# Substitutions in a nanobody designed against a bacterial SnoaL-like protein

Target, the SnoaL-like protein: MNPTLERFKATFNELNADNLDRLDAVYAADVDFRDPVHALRGFDALRAYYRRLYAGVEACRFDYTDTVVQGGTAVVLWTMHLRHRRFRPGETLVLDGASHLGFGERVYRHHDYFDMGAFIYERVPVLGAVIRRIKSGL

Starting binder, a 118-residue nanobody: QVQLVESGGGLVQAGGSLRLSCAASGSTSSISLFGWYRQAPGKQRDFLAVIKSSGSTIYADSVKGRFTISRDNAKNTAYLQMNSLKVEDTAVYYCAATTSANSEGSYWGQGTQVTVSS

Modelled complex:
Amino acid sequence: MNPTLERFKATFNELNADNLDRLDAVYAADVDFRDPVHALRGFDALRAYYRRLYAGVEACRFDYTDTVVQGGTAVVLWTMHLRHRRFRPGETLVLDGASHLGFGERVYRHHDYFDMGAFIYERVPVLGAVIRRIKSGL
Amino acid sequence: QVQLVESGGGLVQAGGSLRLSCAASGSTSSISLFGWYRQAPGKQRDFLAVIKSSGSTIYADSVKGRFTISRDNAKNTAYLQMNSLKVEDTAVYYCAATTSANSEGSYWGQGTQVTVSS
Repeated sequence: MNPTLERFKATFNELNADNLDRLDAVYAADVDFRDPVHALRGFDALRAYYRRLYAGVEACRFDYTDTVVQGGTAVVLWTMHLRHRRFRPGETLVLDGASHLGFGERVYRHHDYFDMGAFIYERVPVLGAVIRRIKSGL
Repeated sequence: QVQLVESGGGLVQAGGSLRLSCAASGSTSSISLFGWYRQAPGKQRDFLAVIKSSGSTIYADSVKGRFTISRDNAKNTAYLQMNSLKVEDTAVYYCAATTSANSEGSYWGQGTQVTVSS
């Protein structure tokens, strides 16, 4: 097991609105981050993004199923189980995805891709609504 | 313990199609995941698509809608159907696999060249 990948997985499974400073041990200062909604450069921007994203999160857990490693890159497959305080409260929202990472001692590139599955309309509105609330609260 | 051999590469005109195959041999009964990657000259190896034994797939945004990954579990073979090819798709294409016994270990093929001409 690669220790940088192990730290990445473990940190995201401990992460909540109150401990986002733990991401400092995961990412390089100049990290290149992208997901379906945003492209960001630098750890300060990424931490600010995650602070906004996690503000309404009650629980977020990742089941890591497979990891394809090549040199200093990896594709990490996961299933995210999310409960959100304000959007569809009381419901566990499930999203399949992958993180394509570039890393050395720290992650310097993180691109997220996700698979919406058979219930794509339900999951897409949830993710979009969370993102829009973050943007509007700026 | 798992060997992967890619085939189906070659020269194709822009707008054309190719189908790549990845035949697995050796200790193949527990292959949980196949993936396709590519590497253009001077660039890092880039993720394209993965497929689980269940048939569930994830695609990179750059190829979504143009490329389709599939697998035949009986033949221990994965495929990549590439449509609407562009010159920027020119690269060496690599197959990867993981197993249920070693979901963190990766097996790689030697690669097959795809060249898309204008």

The site lay mainly on the target's β-strands, with a helix carrying E6 and K9 at one side. It mixed nonpolar target residues (V68, V75, L77) with acidic ones (D66, D96, D115). Numbering is sequential along each chain and follows no antibody scheme. From here on, residues belong to the binder unless marked as the target's.

In the starting design, CDR1 met target D66 and L77, CDR2 reached from target L77 to D115, and CDR3 ran along target D66 to V68 and out to the helix. Framework residues Y37, R45, F47 and W108 completed the interface. All structures and binding effects described here came from computation, and none was measured.

1. Binding was evaluated for S53D, which was predicted to help, and this variant replaced the starting design as the current lead. Neither serine nor aspartate at this CDR2 position made a lasting contact with the target. The neighboring K52, however, gained a hydrogen bond to target T65. The benefit may therefore have been indirect, with the new carboxylate helping to position the lysine or its loop.

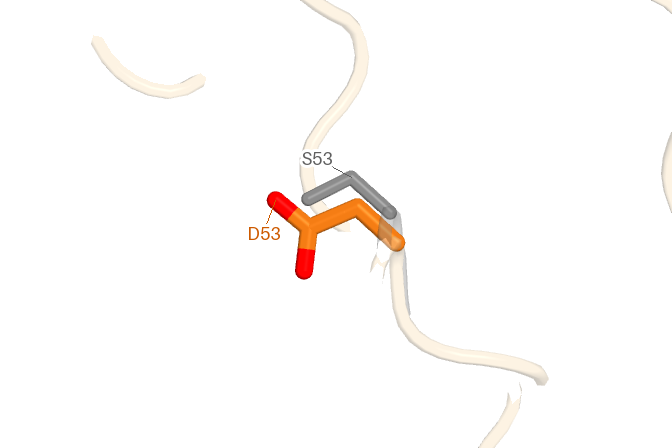
S53D is shown with the old side chain gray and the new one orange; target residues are blue in close-ups, but none is near enough to appear here. These views use one predicted model apiece and draw its polar contacts as dashes; some don't hold up in repeat predictions, and the text doesn't count them.

2. Given L33F, the binder was expected to bind far worse than the current lead. In CDR1, L33 had rested against target D66 and L77, whereas the phenylalanine variant could not be placed reliably on the target. Both side chains are hydrophobic, so the likely problem was the size and shape of the rigid ring.

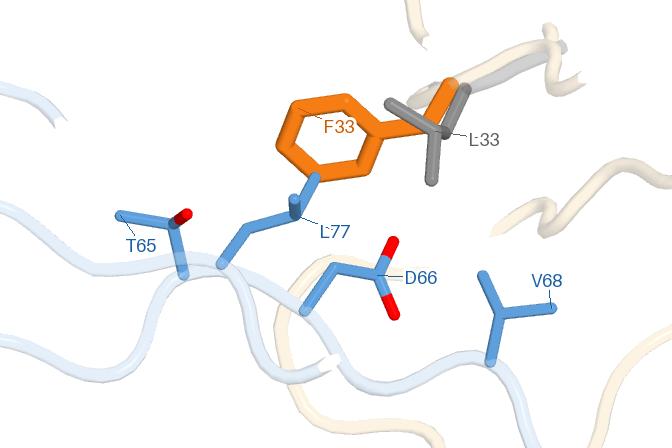
L33F is shown with target T65, D66, V68 and L77.

3. When K52L+I58P+E104R was put into the binder, predicted affinity fell sharply. No dependable binding arrangement emerged. In CDR2, K52 had hydrogen-bonded to target T65, and I58 had covered target G97, A98, Y113 and D115. In CDR3, E104 had formed a salt bridge with target K9. Leucine cannot supply that side-chain hydrogen bond, proline can distort a strand, and arginine would repel a lysine, so any of the three could have contributed.

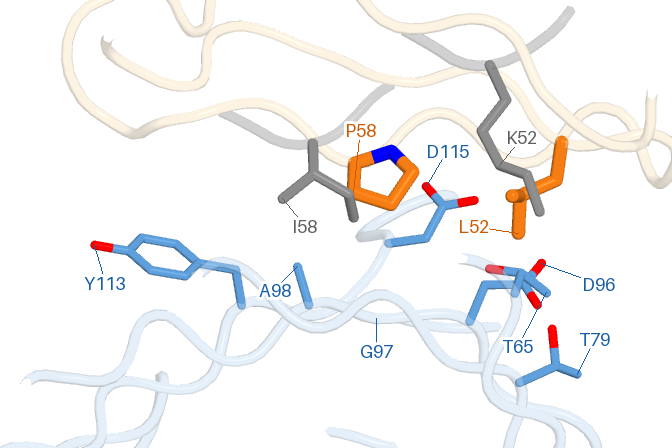
K52L and I58P are shown with target residues including T65, G97, A98, Y113 and D115.

4. A96T+T98V likely made the nanobody a tighter binder, and both CDR3 substitutions were carried forward. Position 96 grazed target V68 before and after. Position 98 exchanged a hydrogen bond to target D66 for light contact with target D66, T67 and V68, while I58 lost its contact with target D115. These changes did not readily explain the gain, although the two β-branched side chains may have suited the surface around target V68.

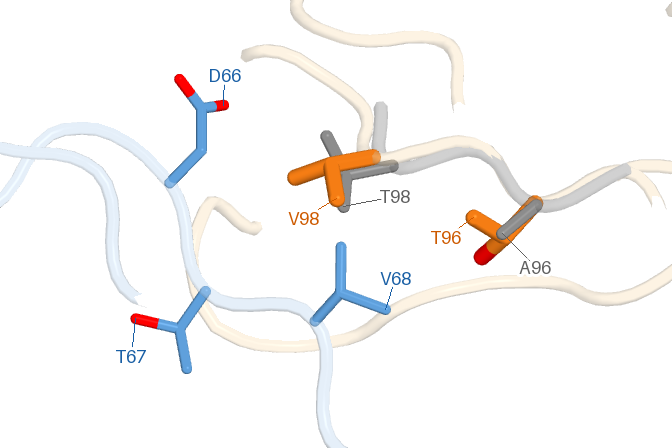
A96T and T98V are shown with target D66, T67 and V68.

5. L33K was evaluated and was predicted to hurt binding severely. The leucine's contacts with target D66 and L77 gave way to a complex too uncertain to interpret. A lysine near an aspartate might look attractive, but burying its charge beside target L77 would probably be costly. Together with L33F, this suggested that the position needed both the shape and the nonpolar character of leucine.

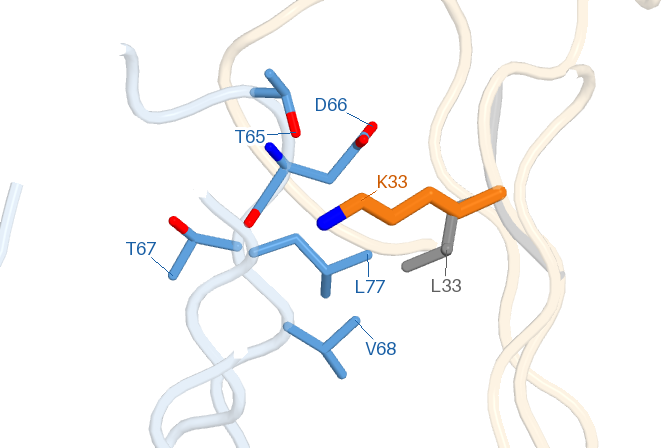
L33K is laid onto the earlier design's pose, beside target T65, D66, T67, V68 and L77.

6. With S32R+T96F, the binder was expected to bind much worse than the current lead. R32 replaced the serine's hydrogen bond to target D66 with a salt bridge, and F96 pressed more fully against target V68. R45, I58 and A60 also gained contacts. However, Y37 parted from target V68, K52 parted from target L77, and S103 lost its backbone hydrogen bond to target T67. The larger side chains may have shifted the binder, making new contacts at the expense of more useful ones.

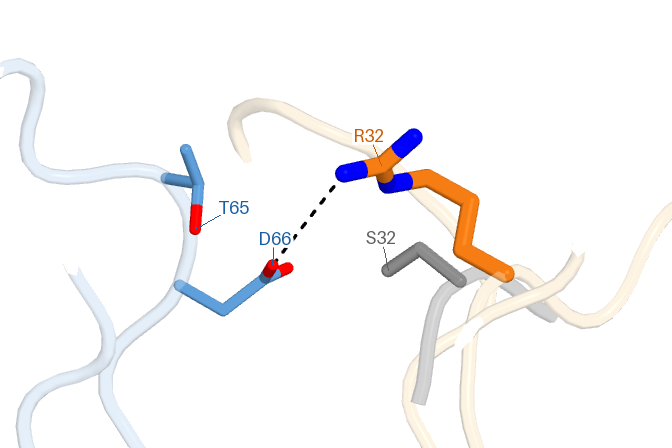
S32R is shown with target T65 and D66.

7. Putting S32H+T96W+E104L into the binder caused a large drop in computed affinity. The variant had no trustworthy placement on the target. It lacked both the serine that had bonded to target D66 and the glutamate that had paired with target K9, and it carried a very large ring where threonine had only brushed target V68. Crowding and lost polar contacts were both plausible, but their effects could not be separated.

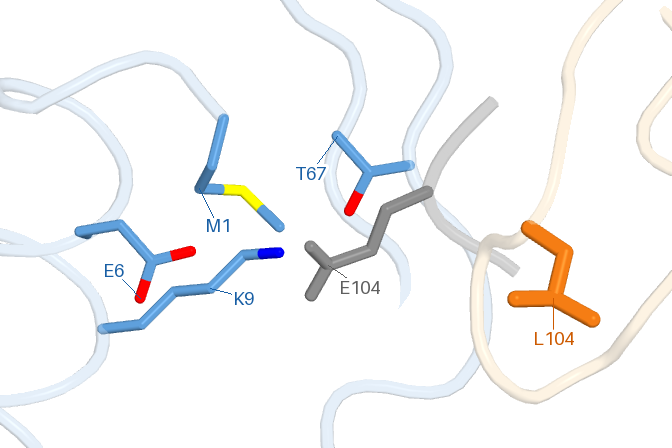
E104L is laid onto the earlier design's pose, beside target M1, E6, K9 and T67.

8. T96A+S103P likely made a far looser binder than the current lead. A96 still grazed target V68, and P103 kept the backbone hydrogen bond to target T67. E104 lost contact with target M1, while Y37 reached target V75 and S106 bonded to the backbone of target V69. These modest changes left the size of the loss unexplained. Proline may have strained CDR3, but the return to alanine could also have mattered.

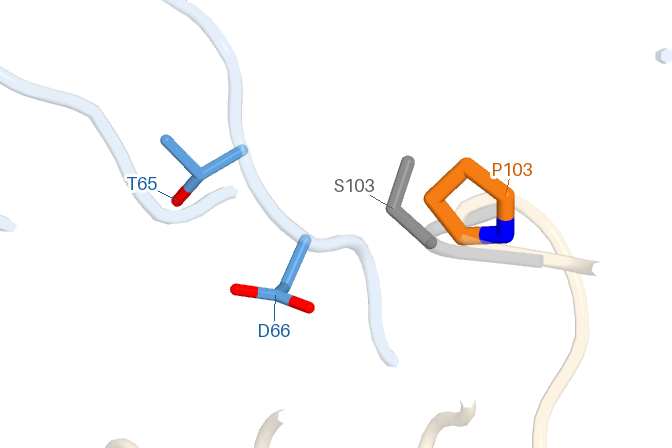
S103P is shown with target T65 and D66.

9. Binding was computed for T57A, which neither helped nor hurt appreciably, so the current lead kept T57. Neither residue at this CDR2 position engaged the target consistently, which suggested that the threonine's hydroxyl and methyl groups contributed little to the interface.

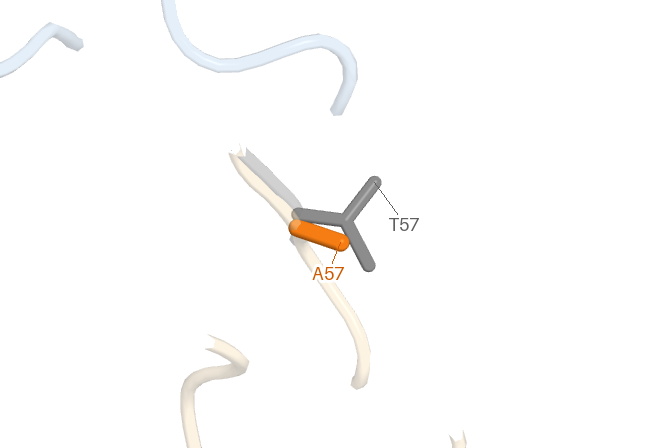
T57A is shown, with no target residue close enough to be drawn.

10. Given S106M, the binder was predicted to bind far worse. The small CDR3 serine had lightly touched target V68 and V69, and with methionine the binder's position became uncertain. A light contact does not always mean spare room, and the long side chain may not have fitted against the target strand.

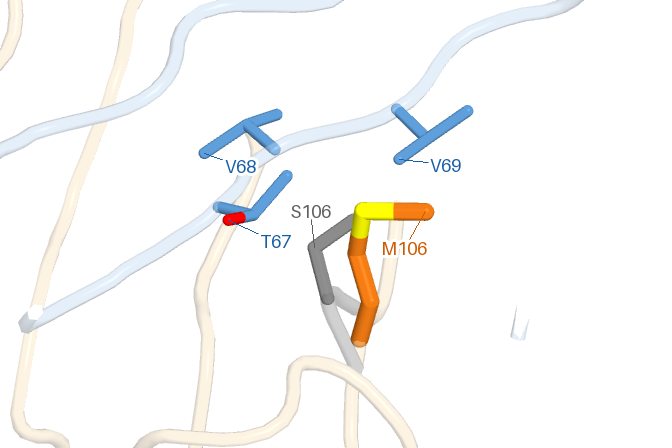
S106M is shown with target T67, V68 and V69.

11. When E104V was introduced, modelled affinity fell. E104 had contacted target M1 and formed a salt bridge with target K9, although it also lay near the like charge of target E6. Valine only skimmed target T67. Because this substitution came alone, it suggested that the glutamate's favorable contacts outweighed the nearby repulsion.

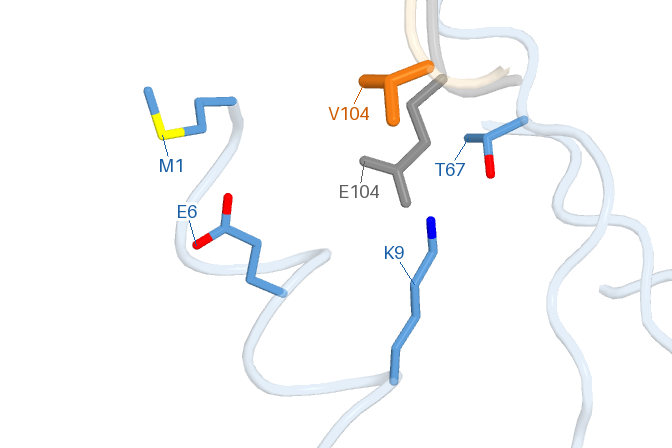
E104V is shown with target M1, E6, K9 and T67.

12. S106R likely loosened binding greatly relative to the current lead. Serine had sat at the edge of target V68 and V69, but arginine yielded no convincing complex. Since nonpolar methionine and charged arginine fared similarly here, excess bulk was the simplest shared explanation.

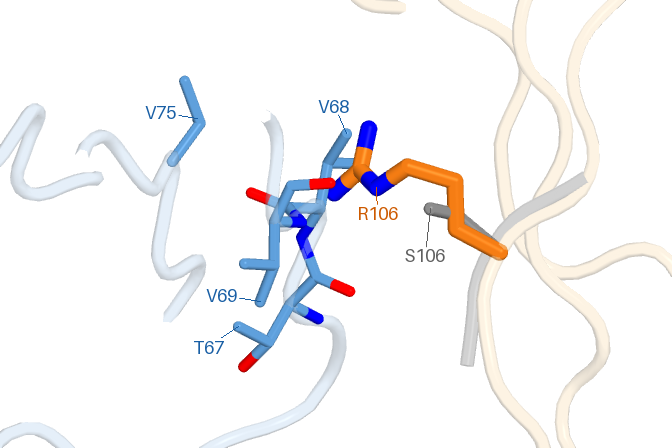
S106R is laid onto the earlier design's pose, beside target T67, V68, V69 and V75.

13. S56I+S103D+G105L was evaluated and was predicted to help binding, so all three substitutions joined the current lead. S56 had no stable contact in the preceding lead, whereas I56 lay against target D96 and D115. D103 preserved the backbone hydrogen bond to target T67 and added contact with target T65. Position 105 made no lasting contact as either glycine or leucine. Elsewhere, K52 gained a salt bridge with target D66. Broader surface coverage and this charge pair plausibly helped, but no single substitution could be credited.

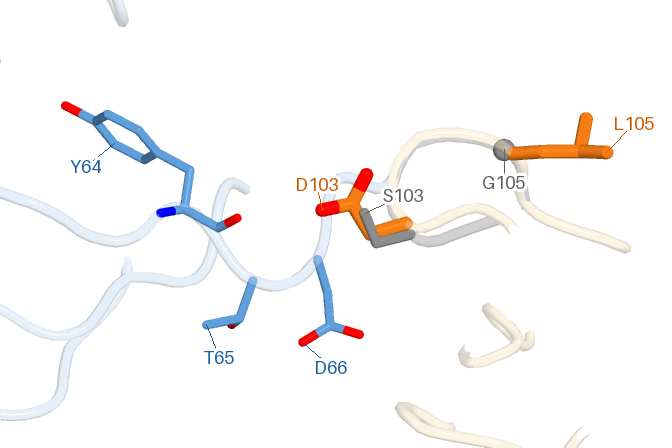
S103D and G105L are shown with target Y64, T65 and D66.

14. Given S32R alone, the binder was expected to bind worse than the current lead. In place of the serine's hydrogen bond to target D66, arginine formed a salt bridge with that residue and bonded to the backbone of target T65. K52 also gained a hydrogen bond to target T65, but T96 and S106 both lost contact with target V68. As in variant 6, added polar contacts came with losses elsewhere, suggesting that arginine disturbed how the binder sat.

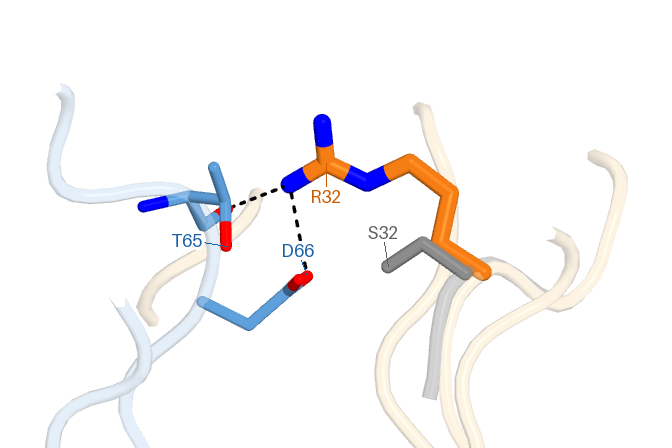
S32R is shown beside target T65 and D66.

15. When K52N+I58V+D103Q was put into the binder, predicted affinity declined. N52 still touched target L77 but lost the contact with target T65 and the salt bridge to target D66. V58 retained target Y113 while giving up target G97, A98 and D115, and V50 parted from target L77. Q103 kept the aspartate's contacts and added a hydrogen bond to target D66. That addition apparently did not offset the shorter reach of the CDR2 side chains, though none of the three was tested alone.

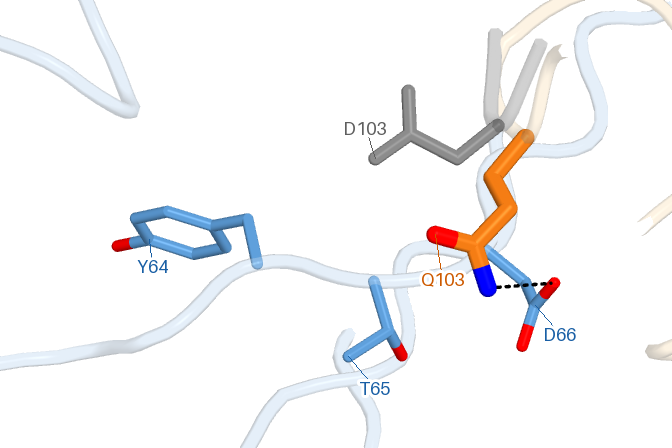
D103Q is shown with target Y64, T65 and D66.

16. V50M likely left binding neither tighter nor looser, and it was not kept. Valine at this CDR2 position had contacted target L77, while methionine reached target V68 and V75 instead. One hydrophobic contact seemed to have been traded for others of similar overall value.

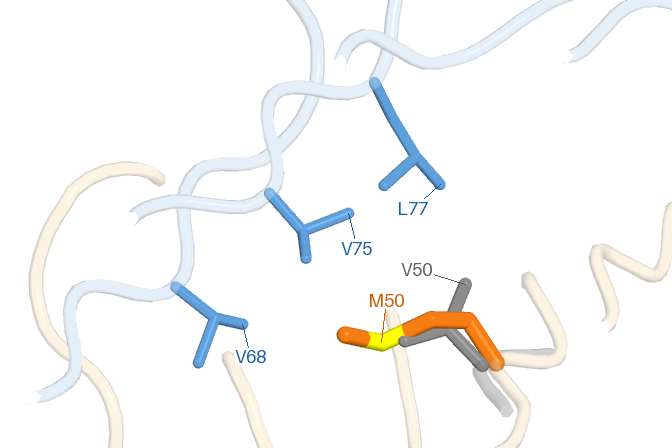
V50M is shown with target V68, V75 and L77.

17. T57A was evaluated again, on the current lead, and made essentially no difference to predicted binding, so T57 stayed. By now T57 had a backbone hydrogen bond to target D115, which A57 did not maintain. Meanwhile, K52 gained a hydrogen bond to target T65, and V98 settled against target D66. Either these gains compensated or the lost bond was worth little.

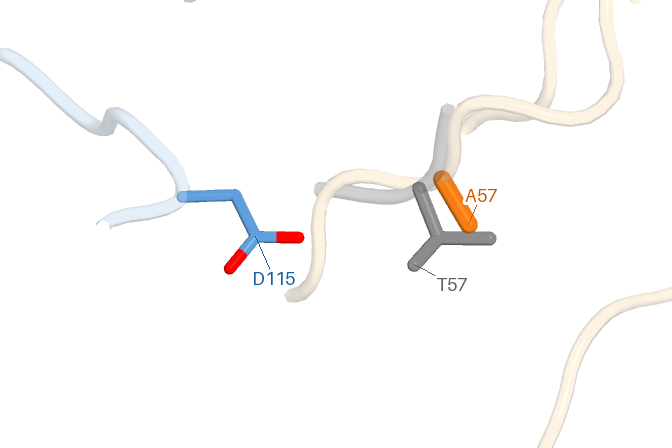
T57A is shown with target D115.

18. With Y59K+E104G, the binder was expected to bind worse. Position 59 in CDR2 only brushed target Y113 as either residue. G104 lost the salt bridge to target K9, D103 lost its contact with target T65 and its backbone bond to target T67, and S106 left target V68. Flexible glycine may have loosened this stretch of CDR3. That reading agreed with the loss from E104V, although Y59K could also have contributed.

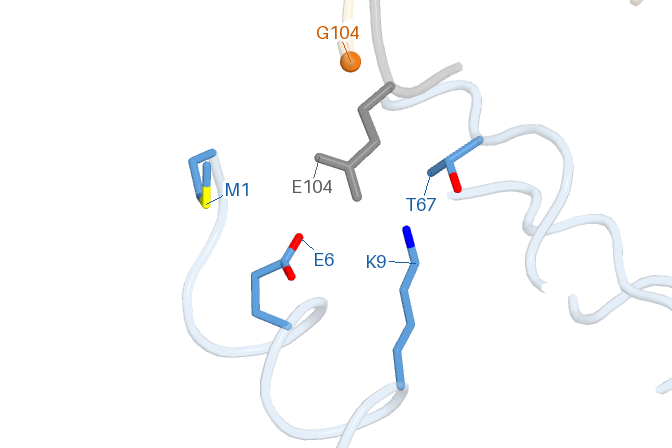
E104G is shown with target M1, E6, K9 and T67.

The best design overall was variant 13, carrying S53D+S56I+A96T+T98V+S103D+G105L. It was predicted to bind far better than the starting design, and its interface was modelled with confidence.

Final sequence: QVQLVESGGGLVQAGGSLRLSCAASGSTSSISLFGWYRQAPGKQRDFLAVIKDSGITIYADSVKGRFTISRDNAKNTAYLQMNSLKVEDTAVYYCTAVTSANDELSYWGQGTQVTVSS

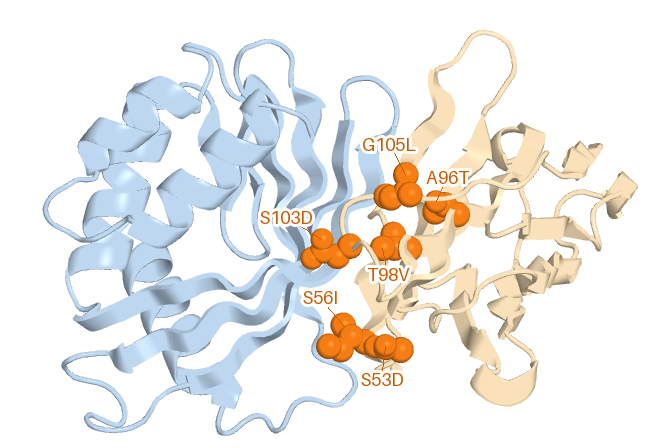
The whole final complex is shown with the target pale blue, the binder pale orange, and the side chains that differ from the start as orange spheres.

The predictions favored a binder that fitted closely along target T65 to V68 and covered the adjoining nonpolar surface. In CDR1, this meant a small hydrogen-bonding S32 and an aliphatic L33. In CDR2, the favored arrangement paired a positive K52 with target D66 and placed isoleucines at 56 and 58 near target D115, with D53 apparently helping indirectly. Position 50 tolerated methionine, and position 57 tolerated alanine.

In CDR3, the predictions favored compact T96 and V98, a backbone hydrogen bond from position 103 to target T67, an acidic E104 facing target K9, and a small S106. Framework Y37, R45 and W108 covered the area around target V68 and Q70, and F47 met target V75, H100 and Y113, although none of these four was varied.

The changes to avoid, on these predictions, were phenylalanine or lysine at 33, arginine at 32, long side chains at 106, and loss of the glutamate at 104. Aromatic residues at 96, proline at 58 or 103, and shorter side chains at 52 and 58 also appeared in poorer variants, but only alongside other substitutions.